Substitutions in a nanobody against a Bacteroidia TonB-dependent receptor

The target is a TonB-dependent receptor from Bacteroidia, possibly just one domain of it: MRTFLIATIAMMLTISASATEKEKNTTVSESESSSVMVISGTITDSLTGEPLAGVEVQIEGAGVKSYTNFDGNFTFKDLTPGEYKLVTSYISYDKATEPLILNERETKVKIELENSK

The starting nanobody, numbered sequentially along the chain like the target: QVQLQESGGGLVQAGGSLRLSCAASGRTSSIYSMGWFRQAPGKEREFVATVSLRGGSTVYADFVKGRFTLSRDNAKNMVYLQMNSLKPEDTAVYYCGAQDLRILITDLSSIKYWGQGTQVTVSS

Structure prediction before any mutation:
Amino acid sequence: MRTFLIATIAMMLTISASATEKEKNTTVSESESSSVMVISGTITDSLTGEPLAGVEVQIEGAGVKSYTNFDGNFTFKDLTPGEYKLVTSYISYDKATEPLILNERETKVKIELENSK
Amino acid sequence: QVQLQESGGGLVQAGGSLRLSCAASGRTSSIYSMGWFRQAPGKEREFVATVSLRGGSTVYADFVKGRFTLSRDNAKNMVYLQMNSLKPEDTAVYYCGAQDLRILITDLSSIKYWGQGTQVTVSS
């Protein structure tokens, strides 16, 4: 039922850009810039569920970083579709590094950090 | 090598309730999260809800608005989607999805394992 996937049959010849399915429709089907993607999320303690403020969040591959607010929230705007790594750093917590595939205009994440022992 | 099996779909009148179940089998120790996605006729598959099998954190799509509740039973490798106050717009095939990344994420491209789907039909 993924109508976009049916177009991929012809897109198999698009050897270079098969990283994103949306490129099968690239020319004008996306009148807005394809660079407008948002990822937002929340970081919590894995045991207590409490939001963690001041966590450094870095999107490797995009060269940007941010810090969580007092509700544990963060946001990155103006990302392009692609593969990245989401890296979190917080004192007394294990560092979290996870691959991240952005393919939708808005993506929500939630990260549960484990306290270091 | 994880297999997901959905159950609990069916026909229900608007305002009614259904409870979907997803059972995971195989190498289930590698799964970080399990969740639900849906695909209505003529539409793309969309995120509904996901839960961490480790910490129990949940993420819900905005359209859920408290009508659906996702729960888990780690001992049985099961997740359940309690769907209340169902609307005709909720008519779709509901798919269970699982991933091994340590992030709850709403993007379908991060889902590694899919079930075969269960039909939910809400009549007016």
């Amino acid at each position: 039922m993924r109508t976009f996937l049916i177009a991929t049959i012809a897109m198999m010849l698009t050897i270079s850009a098969s990283a994103t399915e949306k490129e099968k429709n690239t020319t004008v089907s996306e009148s807005e810039s394809s660079s407008v993607m948002v990822i937002s999320g929340t970081i919590t303690d894995s045991l207590t569920g409490e939001p963690l403020a001041g966590v450094e969040v870095q999107i490797e591959g995009a060269g940007v970083k941010s810090y969580t607010n007092f509700d544990g929230n963060f946001t990155f705007k103006d990302l392009t579709p692609g593969e990245y790594k989401l890296v979190t750093s917080y004192i007394s917590y294990d560092k979290a590094t996870e691959p991240l595939i952005l393919n939708e205009r808005e993506t929500k994440v939630k990260i549960e950090l484990e306290n270091s022992k | 090598q994880v297999q997901l099996q959905e159950s609990g779909g069916g026909l229900v009148q608007a305002g009614g309730s259904l409870r979907l179940s997803c059972a995971a089998s195989g190498r289930t120790s590698s799964i970080y999260s399990m969740g639900w996605f849906r695909q209505a006729p003529g539409k793309e598959r969309e995120f509904v809800a996901t839960v961490s099998l480790r910490g129990g954190s949940t993420v819900y799509a905005d359209f859920v608005k408290g009508r659906f509740t996702l729960s888990r039973d780690n001992a049985k490798n099961m997740v359940y989607l309690q769907m209340n106050s169902l609307k005709p717009e909720d008519t779709a095939v509901y798919y269970c999805g699982a991933q091994d990344l340590r992030i709850l994420i709403t993007d379908l491209s991060s889902i590694k394992y899919w079930g075969q789907g269960t039909q939910v039909t809400v009549s007016s």

All structures and binding effects here are a computational model's best guesses, and none was measured.

With Y32K in CDR1, the complex was predicted to form far less readily than with the starting nanobody. The tyrosine had hydrogen-bonded to target E112. Lysine might seem a natural partner for glutamate, but the variant could not be placed reliably on the target, so no contacts were available to explain the loss.

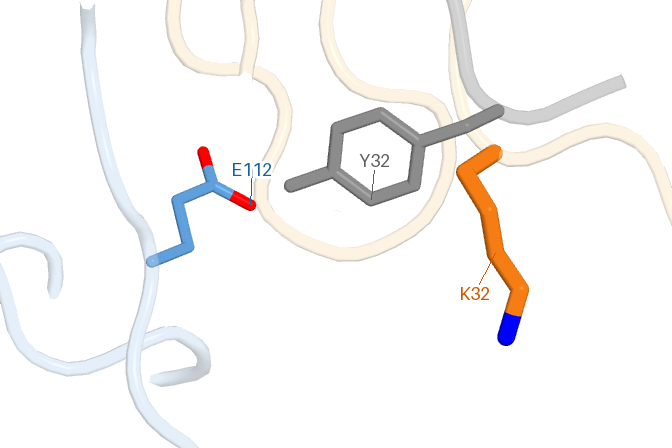
Y32K near target E112, with the old side chain gray, the new one orange and target residues blue. In every panel, a dashed line is a polar contact in that particular model; some don't hold up in repeat predictions, and the text doesn't count them.

Set against the starting nanobody, I105T in CDR3 was predicted to bind better, and it became the working design. Isoleucine had rested on target T107 and V109, whereas threonine only grazed the T107 to V109 stretch. A smaller, more polar side chain that kept its beta branch may have fitted this strand more comfortably, though the contacts did not show why.

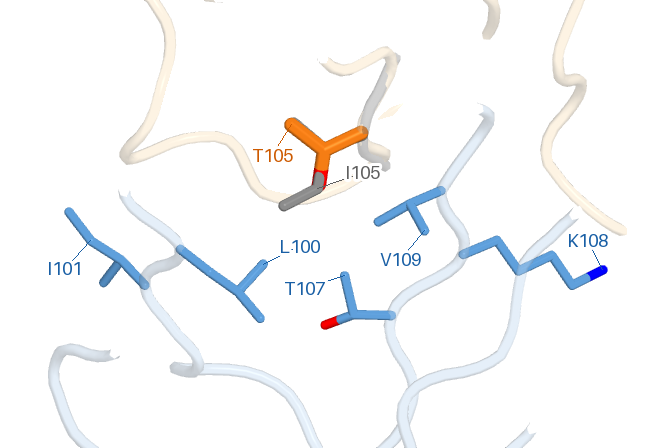
I105T with target L100, I101 and T107 to V109.

Adding S110N in CDR3 gave a stronger predicted binder and was carried forward. Serine had made no lasting contact, but asparagine lay against target I101 and hydrogen-bonded to its backbone, probably thanks to the longer reach of its amide. Binder I103 also picked up target L86, and binder T105 settled onto target L100.

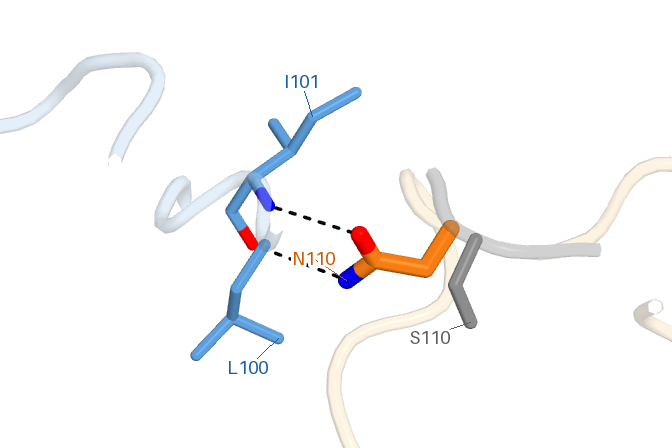
S110N with target L100 and I101.

With L101I in CDR3, expected affinity increased again, and this substitution joined I105T and S110N in the working design. Both leucine and isoleucine sat against target P99. Moving the branch nearer the backbone may have steadied the loop or suited the proline ring, but the unchanged contact left that open.

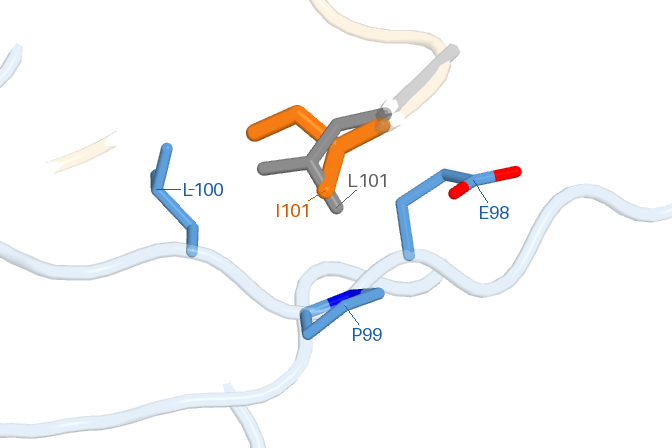
L101I with target E98, P99 and L100.

Predicted affinity after S109F in CDR3 stood below that of the working design. Serine had touched target I101 and hydrogen-bonded to target N103. Phenylalanine lay against both but could not make that bond, and binder D107 stopped packing against target N103. A small polar group apparently served this spot better than an aromatic ring.

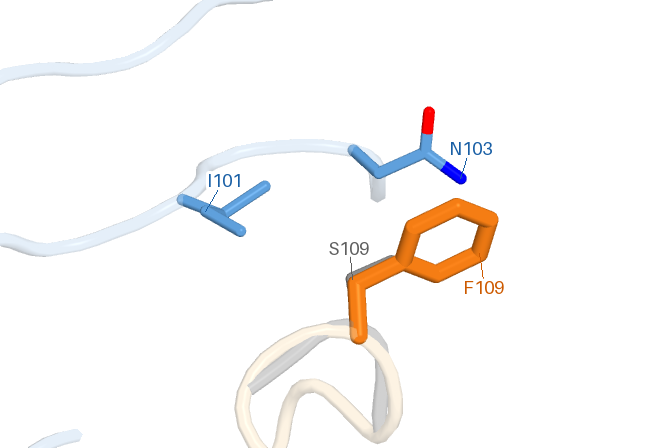
S109F with target I101 and N103.

When the binder carried S52R in CDR2, the modelled complex formed much less readily. Arginine traded serine's hydrogen bond to target E112 for a salt bridge and also bonded to the backbone of target K110. However, binder Y32 and the backbones of binder G55 and G56 all lost their bonds to that glutamate. The long side chain seemed to disrupt a close-fitting polar cradle worth more than the new charge pair.

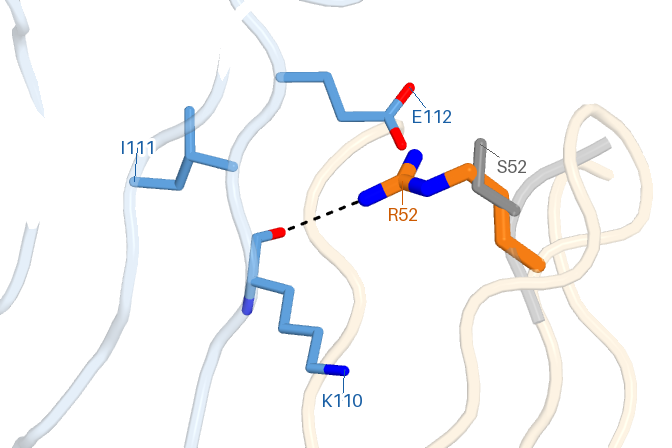
S52R with target K110, I111 and E112.

The G55T variant in CDR2 was indistinguishable from the working design in predicted binding and was not kept. Glycine had bonded to target E112 through its backbone, while threonine used its side chain and also touched target S46. Binder S57 gained a bond to target K110, but the bonds to target E112 from binder S52 and the G56 and S57 backbones disappeared. Gains and losses presumably cancelled.

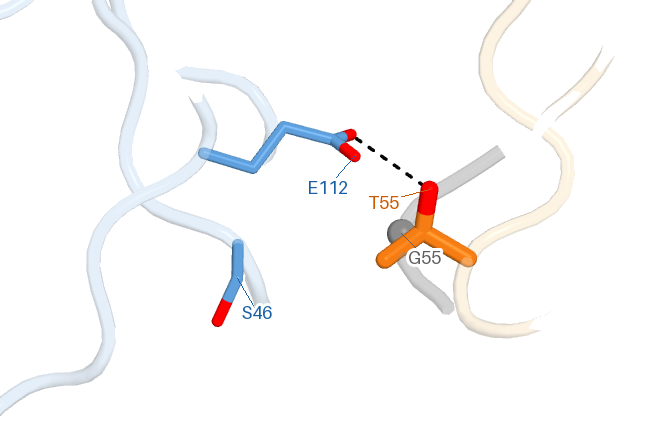
G55T with target S46 and E112.

T58G, also in CDR2, made a weaker predicted binder. Threonine's backbone had hydrogen-bonded to target K110, which glycine hardly reached, and binder S52, G55 and G56 lost their bonds to target E112. Since the original contact came from the backbone, the threonine side chain probably helped by holding the loop in shape.

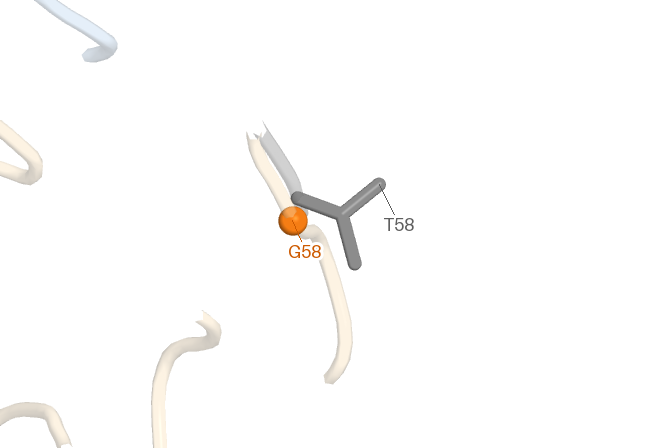
Close-up of T58G, with no target residue near enough to draw.

With L104Y in CDR3, expected affinity fell sharply. Tyrosine kept leucine's backbone pairing and packing with target K110, and it reached on to touch and hydrogen-bond to target E112. Meanwhile, binder G56 and S57 lost their backbone bonds to that glutamate, and S57 no longer lay against it. The larger ring likely intruded where CDR2 needed to sit.

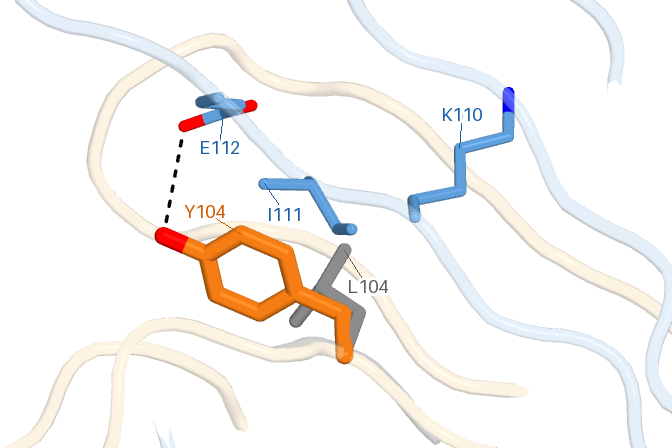
L104Y with target K110, I111 and E112.

Computed affinity after D107V in CDR3 was far below the working design's. Aspartate had hydrogen-bonded to the backbone of target N103 and E104, despite the like charge of E104, whereas valine only rested on target T107. Binder T106 also lost its bonds to the backbone of target K108, and framework D62 lost its salt bridge to that lysine. The aspartate apparently anchored this end of CDR3, which mattered more than any repulsion.

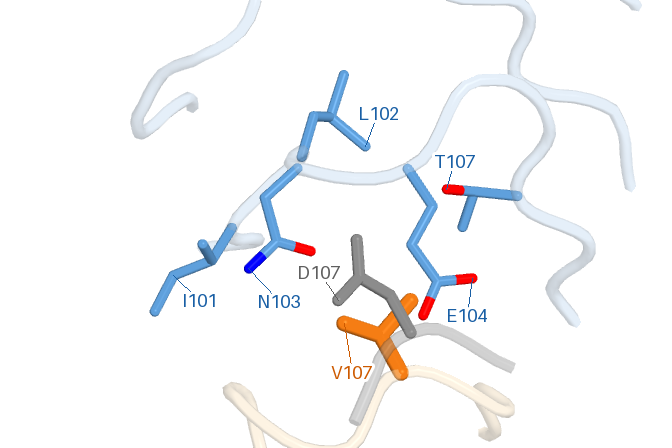
D107V with target I101 to E104 and T107.

Given R102F in CDR3, the nanobody was predicted to form the complex less readily. Phenylalanine preserved the backbone bond and packing with target E98 but gave up arginine's salt bridge to target E114. Losing a positive charge between these acidic residues was the likely cost.

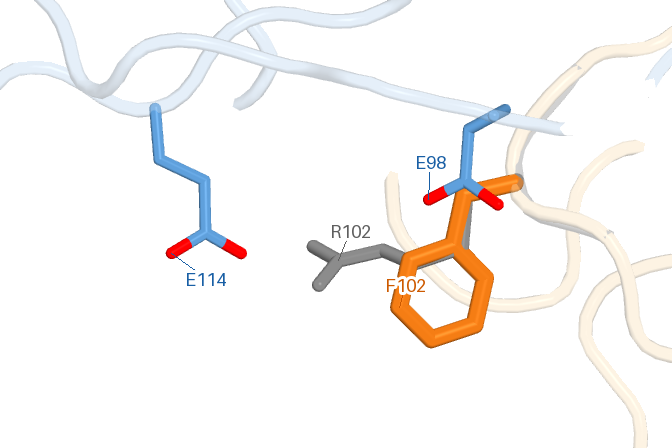
R102F with target E98 and E114.

Compared with the working design, S57R in CDR2 was inferior in predicted binding. Serine had nestled against target E112, bonding through both backbone and hydroxyl. Arginine replaced this with a salt bridge, bonded to the backbone of target S46, and touched target G49 and K110. As at binder position 52, short hydrogen-bonding groups seemed to suit the glutamate better than a long cation.

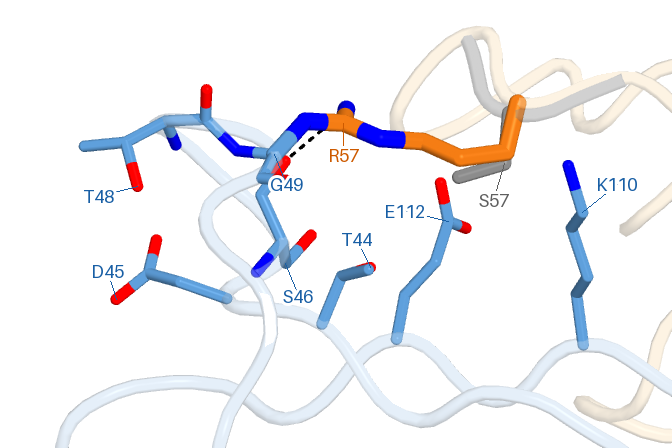
S57R with nearby target residues, including S46, G49, K110 and E112.

T105Q in CDR3 yielded a weaker binder in the model. Threonine had been resting on target L100, but glutamine lay on target V109 instead. Binder D107 lost its packing on target N103, and binder N110 lost its bond to the backbone of target I101. With threonine outperforming both isoleucine and glutamine, compactness looked more important here than polarity alone.

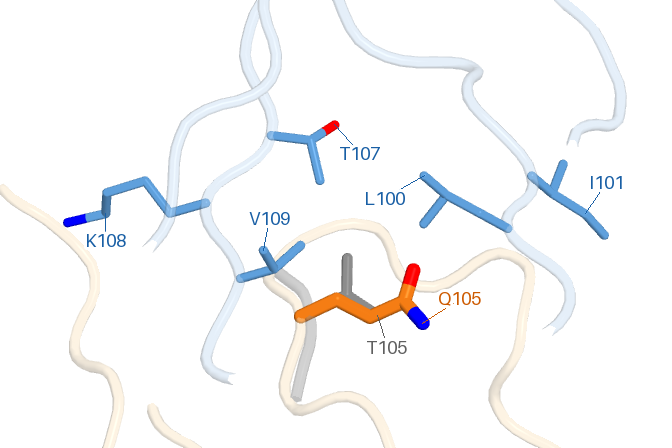
T105Q with target L100, I101 and T107 to V109.

In the case of I103T in CDR3, predicted affinity dropped steeply. Isoleucine had fitted among target L86, E98, L100, V109 and I111, a largely hydrophobic patch. The variant had no dependable modelled position on the target, but a shorter, polar side chain would plausibly leave that patch underfilled and bury a hydroxyl among nonpolar groups.

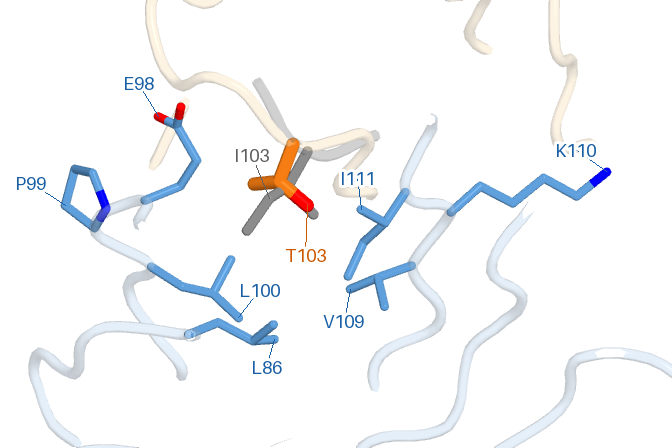
I103T laid onto the earlier design's pose, with target residues including L86, L100, V109 and I111.

Modelled affinity after L108V in CDR3 stood about level with the working design, which stayed unchanged. Leucine had only brushed target E104, and valine bonded to it through its backbone. Neither side chain appeared to contribute much.

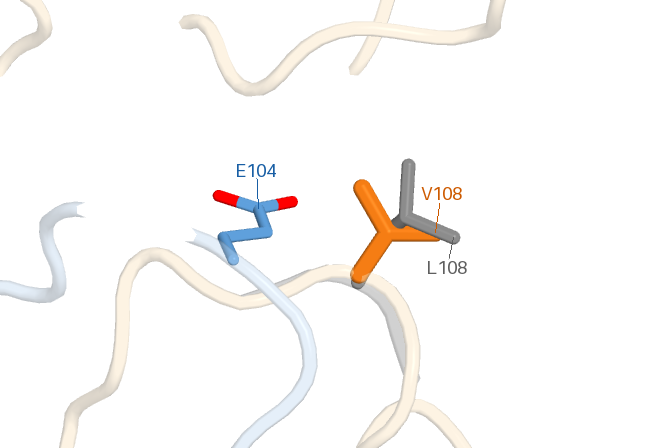
L108V with target E104.

With Y32S in CDR1, the complex was expected to form about as readily, and the substitution was not adopted. Serine made no persistent contact in place of tyrosine's bond to target E112, but binder R54 gained a salt bridge and a bond to that residue's backbone, perhaps compensating. The tyrosine thus looked dispensable, suggesting that the earlier Y32K loss came from introducing lysine.

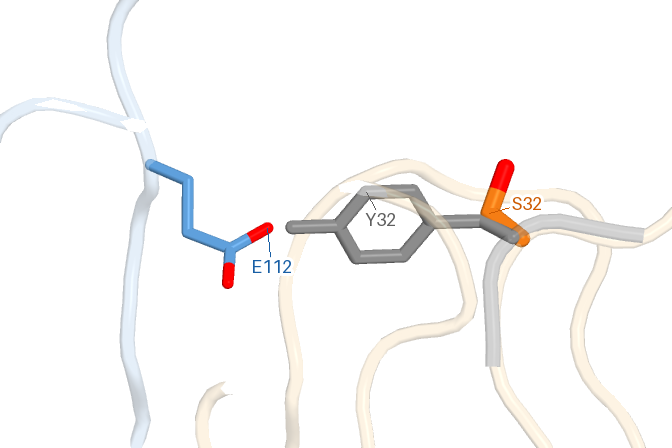
Y32S near target E112.

The best design overall carried L101I, I105T and S110N, had a confidently modelled interface, and was predicted to bind far better than the start: QVQLQESGGGLVQAGGSLRLSCAASGRTSSIYSMGWFRQAPGKEREFVATVSLRGGSTVYADFVKGRFTLSRDNAKNMVYLQMNSLKPEDTAVYYCGAQDIRILTTDLSNIKYWGQGTQVTVSS

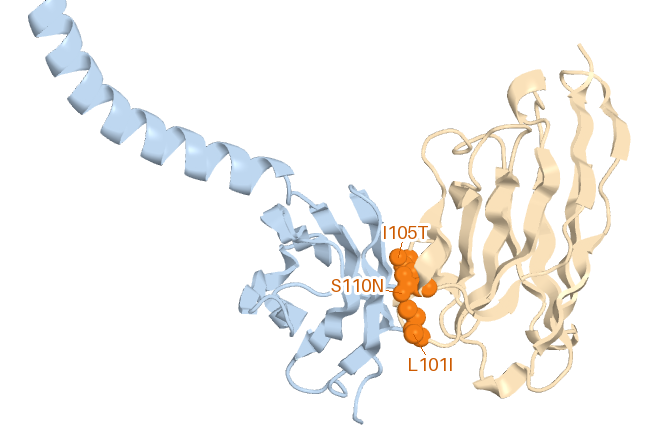
The final complex, with the target pale blue, the binder pale orange and the substituted side chains as orange spheres.

For this target, the predictions favor a CDR3 that runs along the strand, with binder L104 and T106 pairing backbone to backbone with target K110 and K108. Binder position 103 needs a hydrophobic side chain such as isoleucine for the patch around target L86, L100, V109 and I111. Around it, the models prefer isoleucine at 101, a positive charge at 102, leucine over tyrosine at 104 and compact threonine at 105. The far end of the loop does best with short polar residues, with binder D107, S109 and N110 bonding to the target's I101 to E104 segment.

In CDR2, the predictions favor small residues cradling target E112, notably binder S52 and S57, with T58 supporting the loop. Binder positions 32, 55 and 108 tolerated the serine, threonine and valine tried there, respectively. The things to avoid are long cations or bulky rings crowding target E112, a polar residue at binder 103, and hydrophobic replacements for binder R102, D107 or S109. New contacts were generally predicted to be a poor trade when they displaced existing hydrogen bonds.